The target is a DnaA N-terminal domain-containing protein from Actinomycetota.

Target sequence: MDIVAIRSQWVSILDRLERKDHIAWLAFFDARLVSIDRNTLSLDYSDSQKFATSHQFTASRQKHTALLEEAIFEVLGTKLTIAQDS

Starting antibody Fv, with VH and VL each numbered sequentially: VH: QVQLVQSGAEVKKPGSSVKVSCKASGGTFSKYIFSWVRQAPGQGLEWMGGILLYFDAINYAQKFQGRVTITADESTSTAYMELSSLRSEDTAVYYCARANLGGSSSSGTYIDAFDIWGQGTTVTVSS VL: QSALTQPASVSASPGQSITISCTGTSSDVRLLVKVSWYQQHPGKAPKLLIFDVSKRPSGVSHRFSGSKSGNTASLTISGLQAEDEADYYCSSLAGALVTVFGTGTKVTVL

Predicted structure:
């Protein structure tokens, strides 16, 4: 699965995520798709940083990663892992 | 019924600080985003920052980073905004506003929008 | 420099319809997510008119409608009445706990 294919379906993935859990959607909706390596998808949140200097949602994202992975599988049929920031 | 009641008007000198309170009555406090929005005379609405106690999350608008502190006390259902190093251009009406996080069991259909606003607190900064 | 631009003013006669635009910059592709609209009369707090682009809270007149096309959201006021004379602001969710307001539009009823 390449990043272009994921980008083409990202709106559908986010729509699925919102129906599963709105808080999970809030945690990921502004993500940019950075790269994919060995079925691990990397995201960043640089778009919102121009409006706010503190972005304290890392814990919420970690807590809701499984729901995003479920939404990805339900839309793409492919199991992807979201890269964890440490 | 849910209301946001803010503390009274303040007259401050340049260089001082102001702390405005916003008490939510009649509802559950932890499920909402509480934001601070100010409006200088004759000007538009300006978002200053917000807090979500559910995730211990706070964001500040870039313009106010370093001068604004937003806190909340769930036991009293009160949000606070403190603005330091006041200048005359900080003269404005300061509003608190509530946004619902969603969830099908909550009473809100107004997800991610400010459905309830405080009455506003006028802060005047003059020498 | 606001990320959401509105016309400074719009005027029309009673009974007419007006549309207020809210345009995101091309560099802010994520703007206009969960667009909301607020009405503000002089000396009063803003009041929510529209959320999630086109949805009306209970108690808001059906004369107010919202839409979005491309990088522009719109508020339409049909059957303009004297009490609609106010300032109007669009707003967008720009990230978790990040809100952006539009520049504001003064509506005058002639």
């Amino acid at each position: 699965m390449d990043i272009v294919a994921i980008r083409s379906q990202w709106v559908s993935i986010l729509d699925r995520l919102e129906r599963k859990d709105h808080i999970a959607w809030l945690a990921f909706f502004d993500a940019r798709l950075v790269s994919i390596d060995r079925n691990t998808l990397s995201l960043d949140y640089s778009d919102s940083q121009k409006f706010a200097t503190s972005h304290q949602f890392t814990a919420s994202r970690q807590k809701h990663t499984a729901l995003l992975e479920e939404a990805i599988f339900e839309v793409l049929g492919t199991k992807l892992t979201i890269a964890q920031d440490s | 019924q849910v209301q946001l009641v803010q503390s009274g008007a303040e007259v401050k000198k340049p260089g001082s600080s102001v702390k405005v309170s916003c008490k939510a009555s009649g509802g559950t406090f932890s499920k909402y985003i509480f934001s601070w929005v100010r409006q200088a005379p004759g000007q538009g609405l300006e978002w200053m920052g917000g807090i979500l106690l559910y995730f211990d999350a706070i964001n500040y608008a870039q313009k106010f980073q370093g001068r604004v502190t937003i806190t909340a006390d769930e036991s009293t259902s009160t949000a606070y905004m403190e603005l330091s190093s006041l200048r005359s251009e900080d003269t404005a009406v300061y509003y608190c506003a509530r946004a619902n996080l969603g969830g099908s069991s909550s009473s809100g259909t107004y997800i991610d929008a400010f459905d309830i606003w405080g009455q506003g607190t006028t802060v005047t900064v003059s020498s | 420099q606001s990320a959401l631009t509105q016309p400074a003013s719009v005027s029309a006669s009673p009974g007419q319809s007006i549309t207020i635009s809210c345009t995101g910059t091309s560099s802010d592709v994520r703007l206009l997510v969960k667009v909301s609209w607020y009405q503000q009369h002089p000396g009063k707090a803003p009041k929510l008119l529209i959320f999630d682009v086109s949805k009306r809270p209970s108690g808001v007149s059906h004369r107010f409608s919202g839409s979005k096309s491309g990088n522009t959201a719109s508020l339409t006021i049909s059957g303009l009445q004297a009490e609609d004379e106010a300032d109007y602001y669009c707003s967008s969710l720009a990230g978790a706990l990040v809100t952006v307001f539009g520049t504001g539009t003064k509506v005058t009823v002639l």

All structures and outcomes here are computed predictions; no binding was measured.

If VH p.Leu101Arg + VH p.Ile111Gly + VH p.Asp112Asn + VL p.Val33Ser were made in the starting design, would binding suffer?

Prediction: Yes, badly. VH Ile111 and Asp112 originally engage target His22, while VL Val33 rests against target Trp25 and Phe29. The variant cannot be placed reliably, perhaps because both footholds change together. The starting sequence remains the working design until a round improves on it.

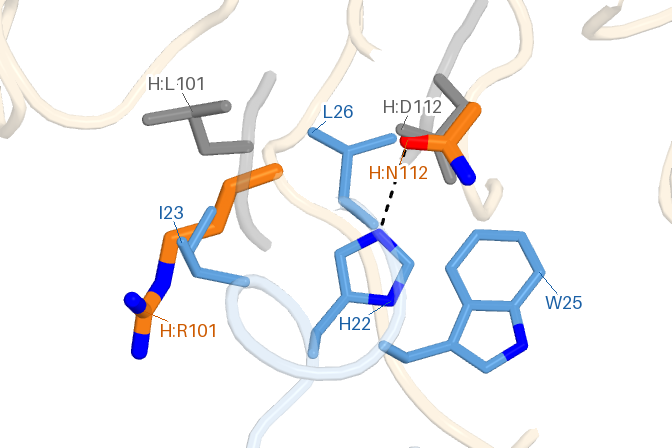
VH p.Asp112Asn + VH p.Leu101Arg near target His22 and Leu26, with old side chains gray, new ones orange and target residues blue. Throughout, dashed lines are the polar contacts of just the one model drawn; the discussion ignores those that don't recur across predictions.

Assess whether VH p.Tyr54Leu + VH p.Phe55Trp + VL p.Ser27Asn + VL p.Val98Met is likely to gain or lose affinity.

Prediction: Likely to lose affinity. In CDR-H2, Leu54 gives up target Ile23, and Trp55 trades target Ser60 for Lys63. VL Met98 adds target Ser48, but VH Trp47 loses target Ala52.

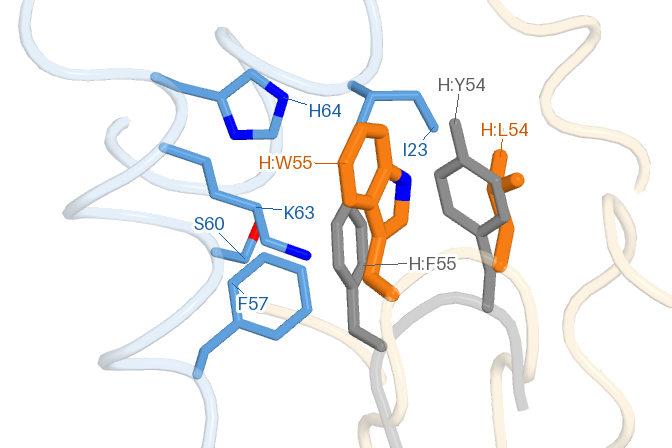
VH p.Phe55Trp + VH p.Tyr54Leu near target Ile23, Lys63 and His64.

Relative to the working design, is VH p.Phe55Tyr + VL p.Lys34Ser + VL p.Ala96Pro a tighter or looser binder?

Prediction: Looser. VH Tyr55 adds a hydrogen bond to target His64, and VL Pro96 reaches target Leu26. Losing VL Lys34's salt bridge to target Glu18 and its packing against Trp25 may outweigh both.

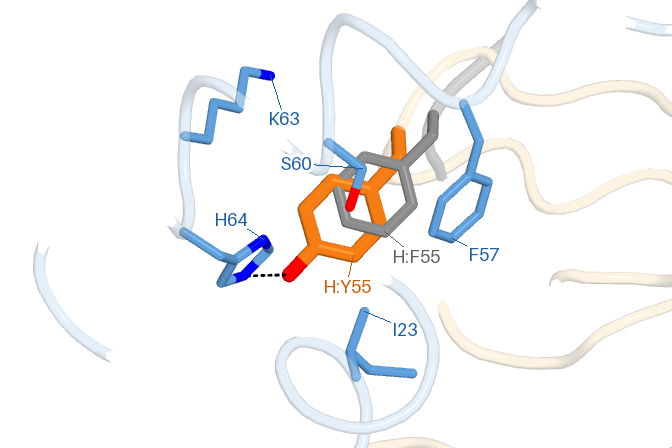
VH p.Phe55Tyr near target Ile23, Ser60 and His64.

Comment on whether VH p.Ile58Ala + VH p.Asp112Pro + VL p.Lys34Gly + VL p.Ala94Gln favours or disfavours binding.

Prediction: It disfavours binding. VH Pro112 cannot keep aspartate's hydrogen bond to target His22, and VL Gly34 has no side chain to offer target Glu18 or Trp25. VL Gln94 merely preserves contact with target Phe51.

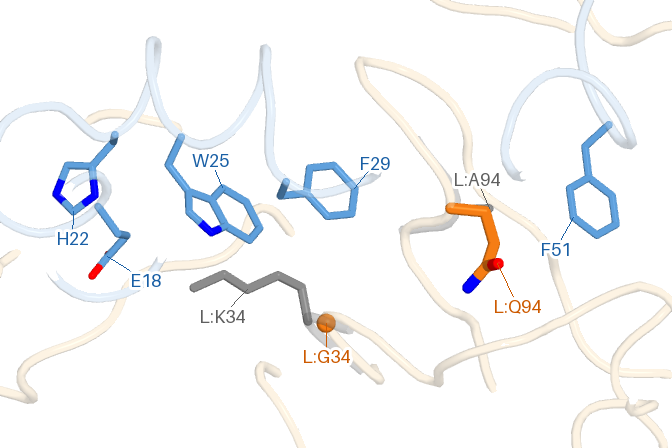
VL p.Ala94Gln + VL p.Lys34Gly near target Phe51, Glu18 and Trp25.

Is VH p.Gly108Asp + VL p.Lys34Ser + VL p.Ala96Asn better, worse or the same for binding?

Prediction: Much worse. No dependable arrangement emerges, so new contacts cannot be read. Removing VL Lys34 while making VL position 96 polar beside target Phe57 is a plausible cause.

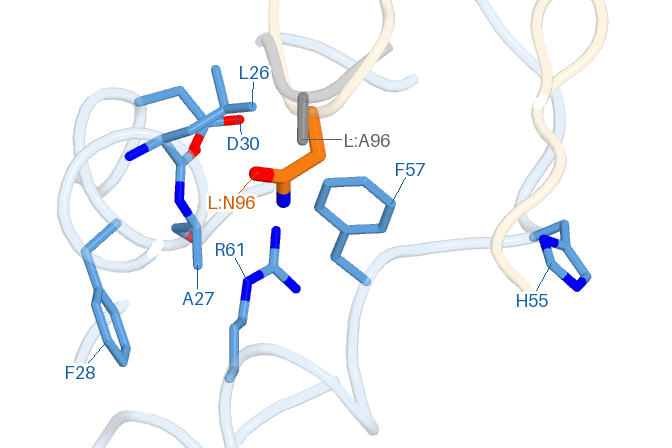
VL p.Ala96Asn near target Leu26 and Phe57.

Claim: VH p.Ala57Arg + VH p.Leu101Tyr + VH p.Asp112Phe + VL p.Leu93Met binds about as well as the working design. True or false?

Prediction: False; it binds worse. VH Arg57 and VL Met93 keep their predecessors' aromatic partners. VH Phe112 exchanges the hydrogen bond to target His22 for packing against Trp25 and Leu26, while VH Phe55 loses target Ser60 and His64.

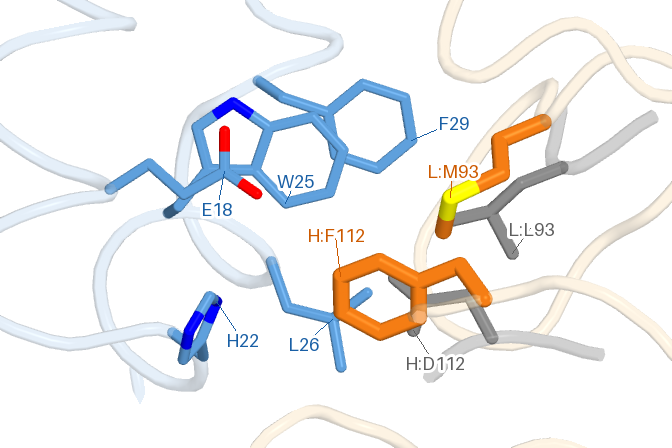
VL p.Leu93Met + VH p.Asp112Phe near target His22, Trp25 and Phe29.

If VH p.Phe55Gln + VL p.Lys34His + VL p.Gly95His were made, would binding suffer?

Prediction: Yes. VH Gln55 retains only target Ile23, and VL His34 reduces the salt bridge with target Glu18 to a hydrogen bond. VL His95 bonds to target Asp30 and Ser48, which glycine only grazes, apparently without compensating.

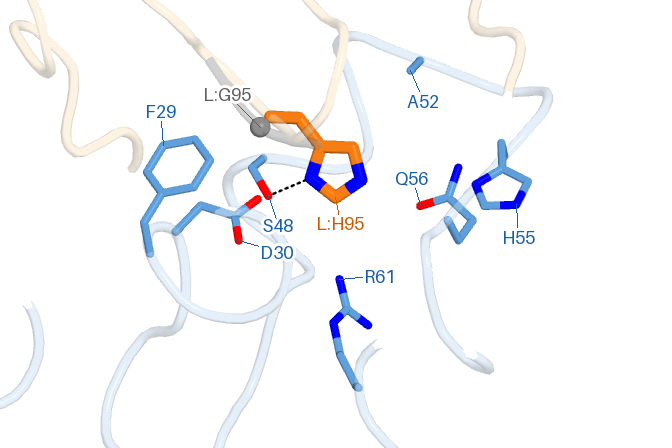
VL p.Gly95His near target Asp30 and Ser48.

Assess whether VH p.Leu52Ile + VH p.Asn59Tyr + VH p.Leu101Trp + VL p.Ser27Ile is likely to gain or lose affinity.

Prediction: Likely to lose affinity. VH Asn59's amide bonds to the backbone of target Ser54 and His55; tyrosine offers only packing against Ser54 and Phe57. VH Trp101 reaches target Ile23, while neither new isoleucine holds a contact.

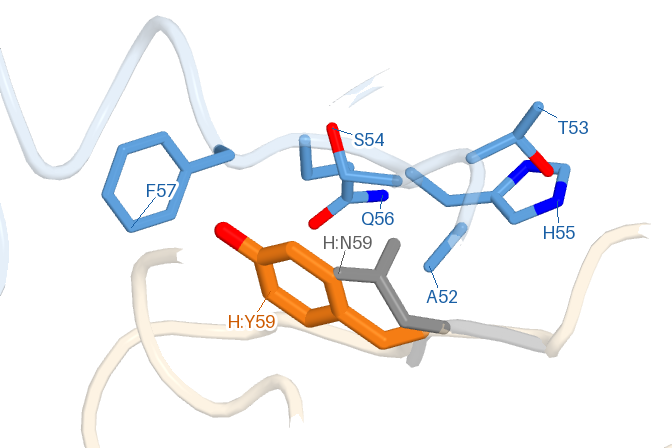
VH p.Asn59Tyr near target Ser54, His55 and Phe57.

Is VH p.Phe55Leu + VH p.Asn59His + VL p.Val100Tyr a tighter or looser binder than the working design?

Prediction: Far looser. The model cannot settle on a complex. All three original residues touch the target, VL Val100 against its Phe51, so no single change can be blamed.

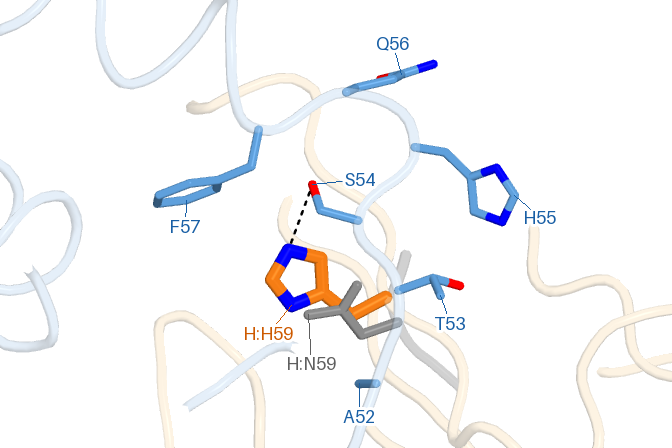
VH p.Asn59His near target Ala52, Ser54 and His55.

Comment on whether VH p.Tyr54Arg + VL p.Arg30Pro + VL p.Gly95Tyr favours or disfavours binding.

Prediction: It disfavours binding. VL Tyr95 spreads across target Asp30, Asp47, Ser48 and Phe51. However, VL Pro30 forfeits arginine's hydrogen bonds to the backbone of target Phe29 and Ala31, and VH Arg54 only brushes target Ile23.

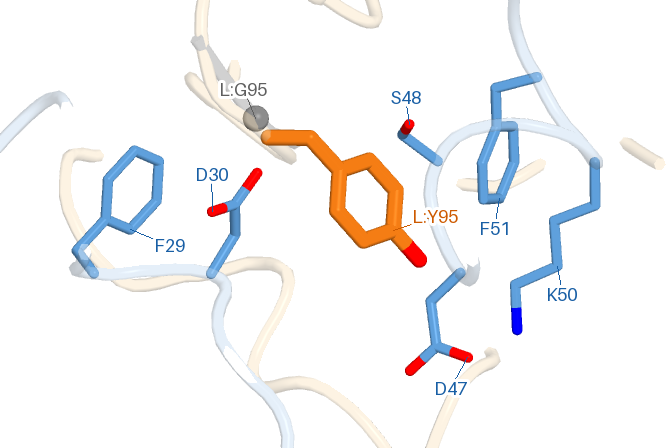
VL p.Gly95Tyr near target Asp30, Asp47, Ser48 and Phe51.

Does VL p.Arg30Ile + VL p.Lys34Asn + VL p.Leu93Ile bind better, worse or the same?

Prediction: Worse. VL Ile93 still meets target Trp25 and Phe29, but CDR-L1 loses two positive charges. Its Asn34 no longer engages target Glu18, and its Ile30 lays hydrocarbon against target Asp30 and Asp47, probably a poor match.

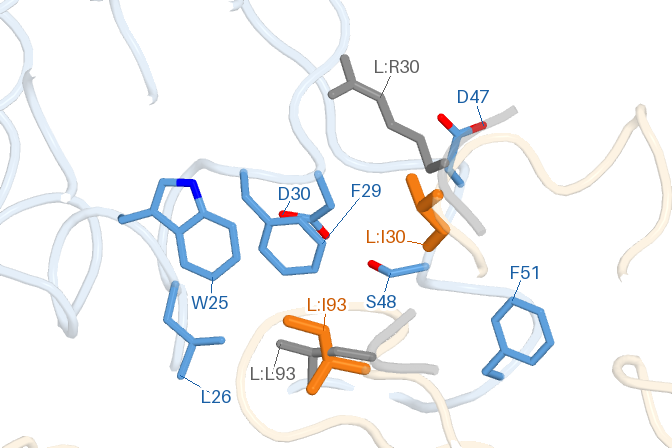
VL p.Arg30Ile + VL p.Leu93Ile near target Asp30, Asp47 and Trp25.

Claim: VH p.Phe55Glu + VL p.Ala96Phe + VL p.Val98Ile binds about as well as the working design. True or false?

Prediction: False; it binds better, and becomes the working design. VH Glu55 still packs against target Ile23 and His64, but adds hydrogen bonds to Ser60 and His64 and a salt bridge to Lys63. In CDR-L3, Phe96 extends from target Phe57 to Leu26, Ala27 and Ser60, and Ile98 from target Ala52 to Ser48 and Phe51. Charge pairing and fuller hydrophobic packing may both contribute.

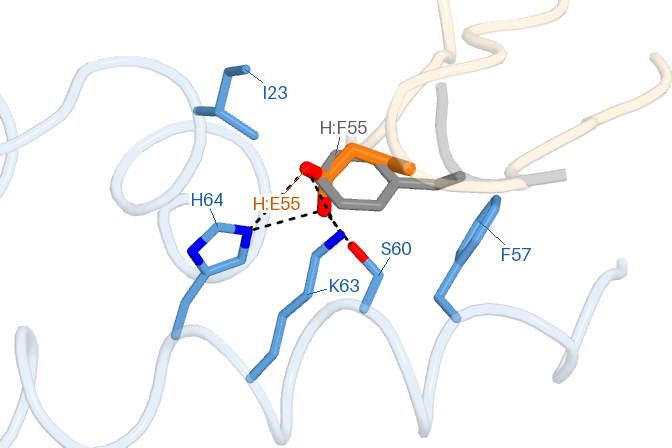
VH p.Phe55Glu near target Ser60, Lys63 and His64.

If VH p.Tyr110Gly + VL p.Val33Leu + VL p.Gly95Ser were made, would binding suffer?

Prediction: Yes. VH Gly110 replaces ring packing against target His22 with a backbone hydrogen bond, and VL Leu33 loses target Phe29. VL Ser95 bonds to target Asp30 and Ser48, yet extra contacts here again bring no net gain.

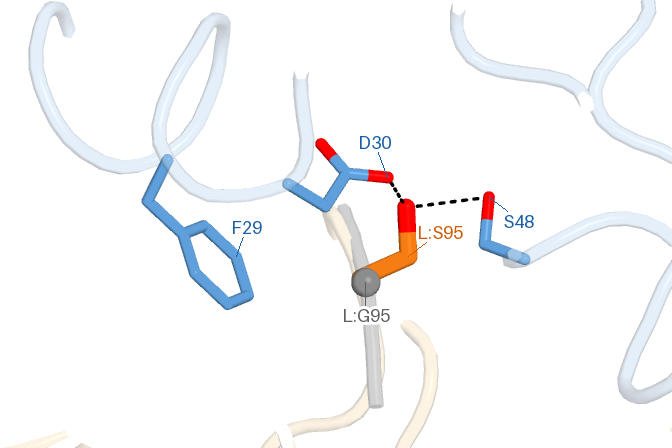
VL p.Gly95Ser near target Asp30 and Ser48.

Assess whether VH p.Glu55Phe + VH p.Tyr110His + VL p.Lys34Ser + VL p.Phe96Pro is likely to gain or lose affinity.

Prediction: Likely to lose a great deal. The salt bridges to target Lys63 and Glu18 both disappear, and the smaller VL Pro96 misses target Ala27 and Ser60. VH His110 adds a hydrogen bond to target His22, seemingly small recompense.

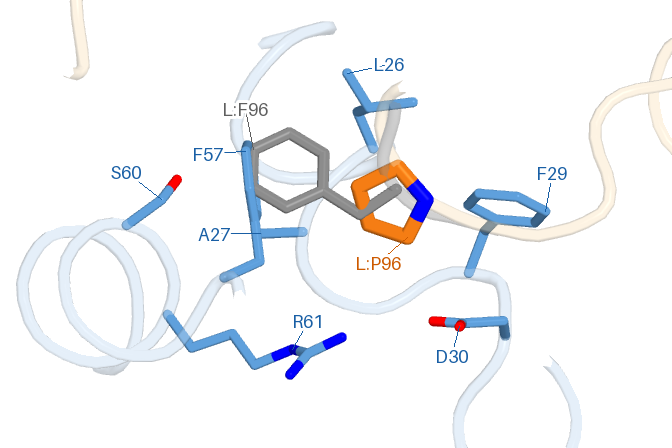
VL p.Phe96Pro near target Leu26, Ala27, Phe57 and Ser60.

Is VH p.Ile33Leu + VH p.Tyr110Ser + VH p.Asp112Asn + VL p.Ile98Arg a tighter or looser binder than the working design?

Prediction: Looser. VH positions 110 and 112 both let go of target His22, although VH Ile111 gains contact there. VL Arg98 bonds to target Phe51's backbone but abandons isoleucine's packing against Ser48 and Ala52.

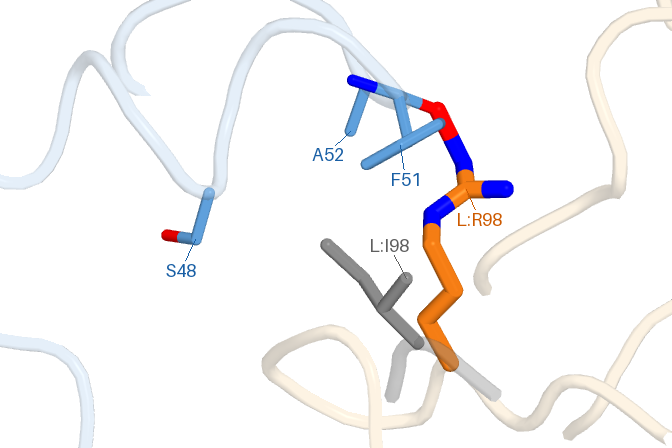
VL p.Ile98Arg near target Ser48, Phe51 and Ala52.

Comment on whether VH p.Ile33Glu + VH p.Leu53Pro + VH p.Tyr54Ile + VH p.Gly102Phe favours or disfavours binding.

Prediction: It favours binding, and all four changes join the working design. The new side chains explain little: VH Glu33 and Pro53 hold no contact, Phe102 grazes target Ile23, and Ile54 loses Ile23 while keeping a backbone bond to target Lys63. The benefit may be indirect, through CDR-H3's shape, since its Leu101 and Gly103 gain backbone hydrogen bonds to target His22.

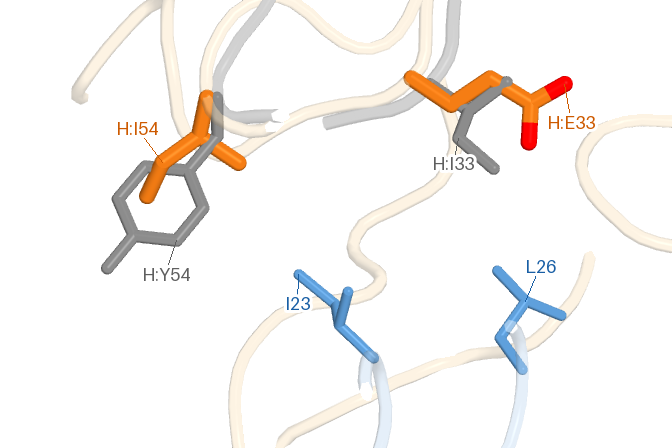
VH p.Tyr54Ile + VH p.Ile33Glu with target Ile23 and Leu26.

Is VH p.Ile58Phe + VH p.Asn59Ser + VH p.Ser105Val better, worse or the same for binding?

Prediction: About the same, so the working design stands. VH Ser59 and Val105 surrender hydrogen bonds to target Ser54, Glu18 and Arg19, and the salt bridge to target Lys63 lapses. New bonds from VH Phe58's backbone to target His55, and from VH Gln62 to target Gln49 and Ala52, may offset this.

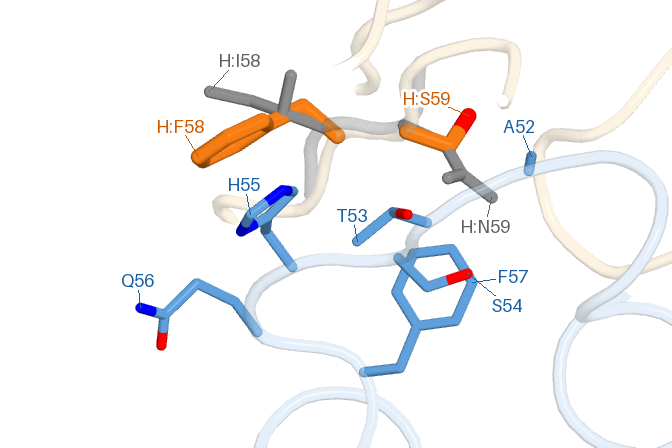
VH p.Asn59Ser + VH p.Ile58Phe near target Ser54, His55 and Phe57.

Claim: VH p.Glu55Ile + VH p.Ser106Glu + VL p.Phe96Ser binds about as well as the working design. True or false?

Prediction: False; it binds worse. VH Ile55 keeps only target Ile23, losing glutamate's polar network. VL Ser96 forms several hydrogen bonds but, of the ring's packing partners, keeps only target Phe57. VH Glu106's new salt bridge to target Arg19 apparently cannot cover these losses.

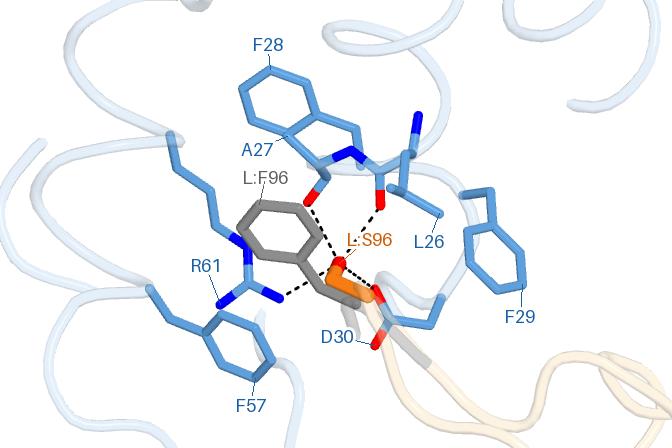
VL p.Phe96Ser near target Leu26, Ala27, Asp30 and Phe57.

The best design carries VH p.Ile33Glu + VH p.Leu53Pro + VH p.Tyr54Ile + VH p.Phe55Glu + VH p.Gly102Phe + VL p.Ala96Phe + VL p.Val98Ile. It has a confidently modelled interface and is predicted to bind far better than the start.

Final sequence: VH: QVQLVQSGAEVKKPGSSVKVSCKASGGTFSKYEFSWVRQAPGQGLEWMGGILPIEDAINYAQKFQGRVTITADESTSTAYMELSSLRSEDTAVYYCARANLFGSSSSGTYIDAFDIWGQGTTVTVSS VL: QSALTQPASVSASPGQSITISCTGTSSDVRLLVKVSWYQQHPGKAPKLLIFDVSKRPSGVSHRFSGSKSGNTASLTISGLQAEDEADYYCSSLAGFLITVFGTGTKVTVL

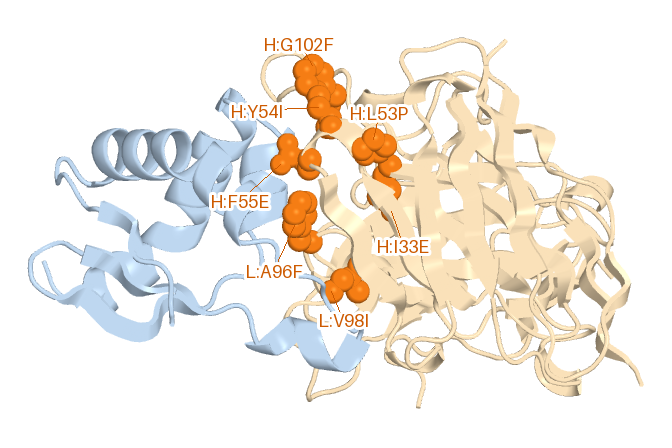
The final complex, with target pale blue, binder pale orange and changed side chains as orange spheres.

No round isolates one change, so the lessons are inferences. The predictions favour hydrophobic cover for the target's aromatic residues: VL Phe96 across Phe57 and Leu26, VL Ile98 and Val100 against Phe51, and VL Val33 and Leu93 against Trp25 and Phe29. Around these they favour complementary charges, with VH Glu55 facing target Lys63, Ser60 and His64, VL Lys34 facing target Glu18, and VL Arg30 near target Asp47. Target His22 appears to want VH Tyr110's ring and hydrogen bonds from VH Asp112 and the CDR-H3 backbone.

They disfavour variants that replace VL Lys34, VL Arg30 or VH Asp112, shrink VL Phe96, put a ring at VH position 59, or give VL Gly95 a side chain, even when new contacts appear.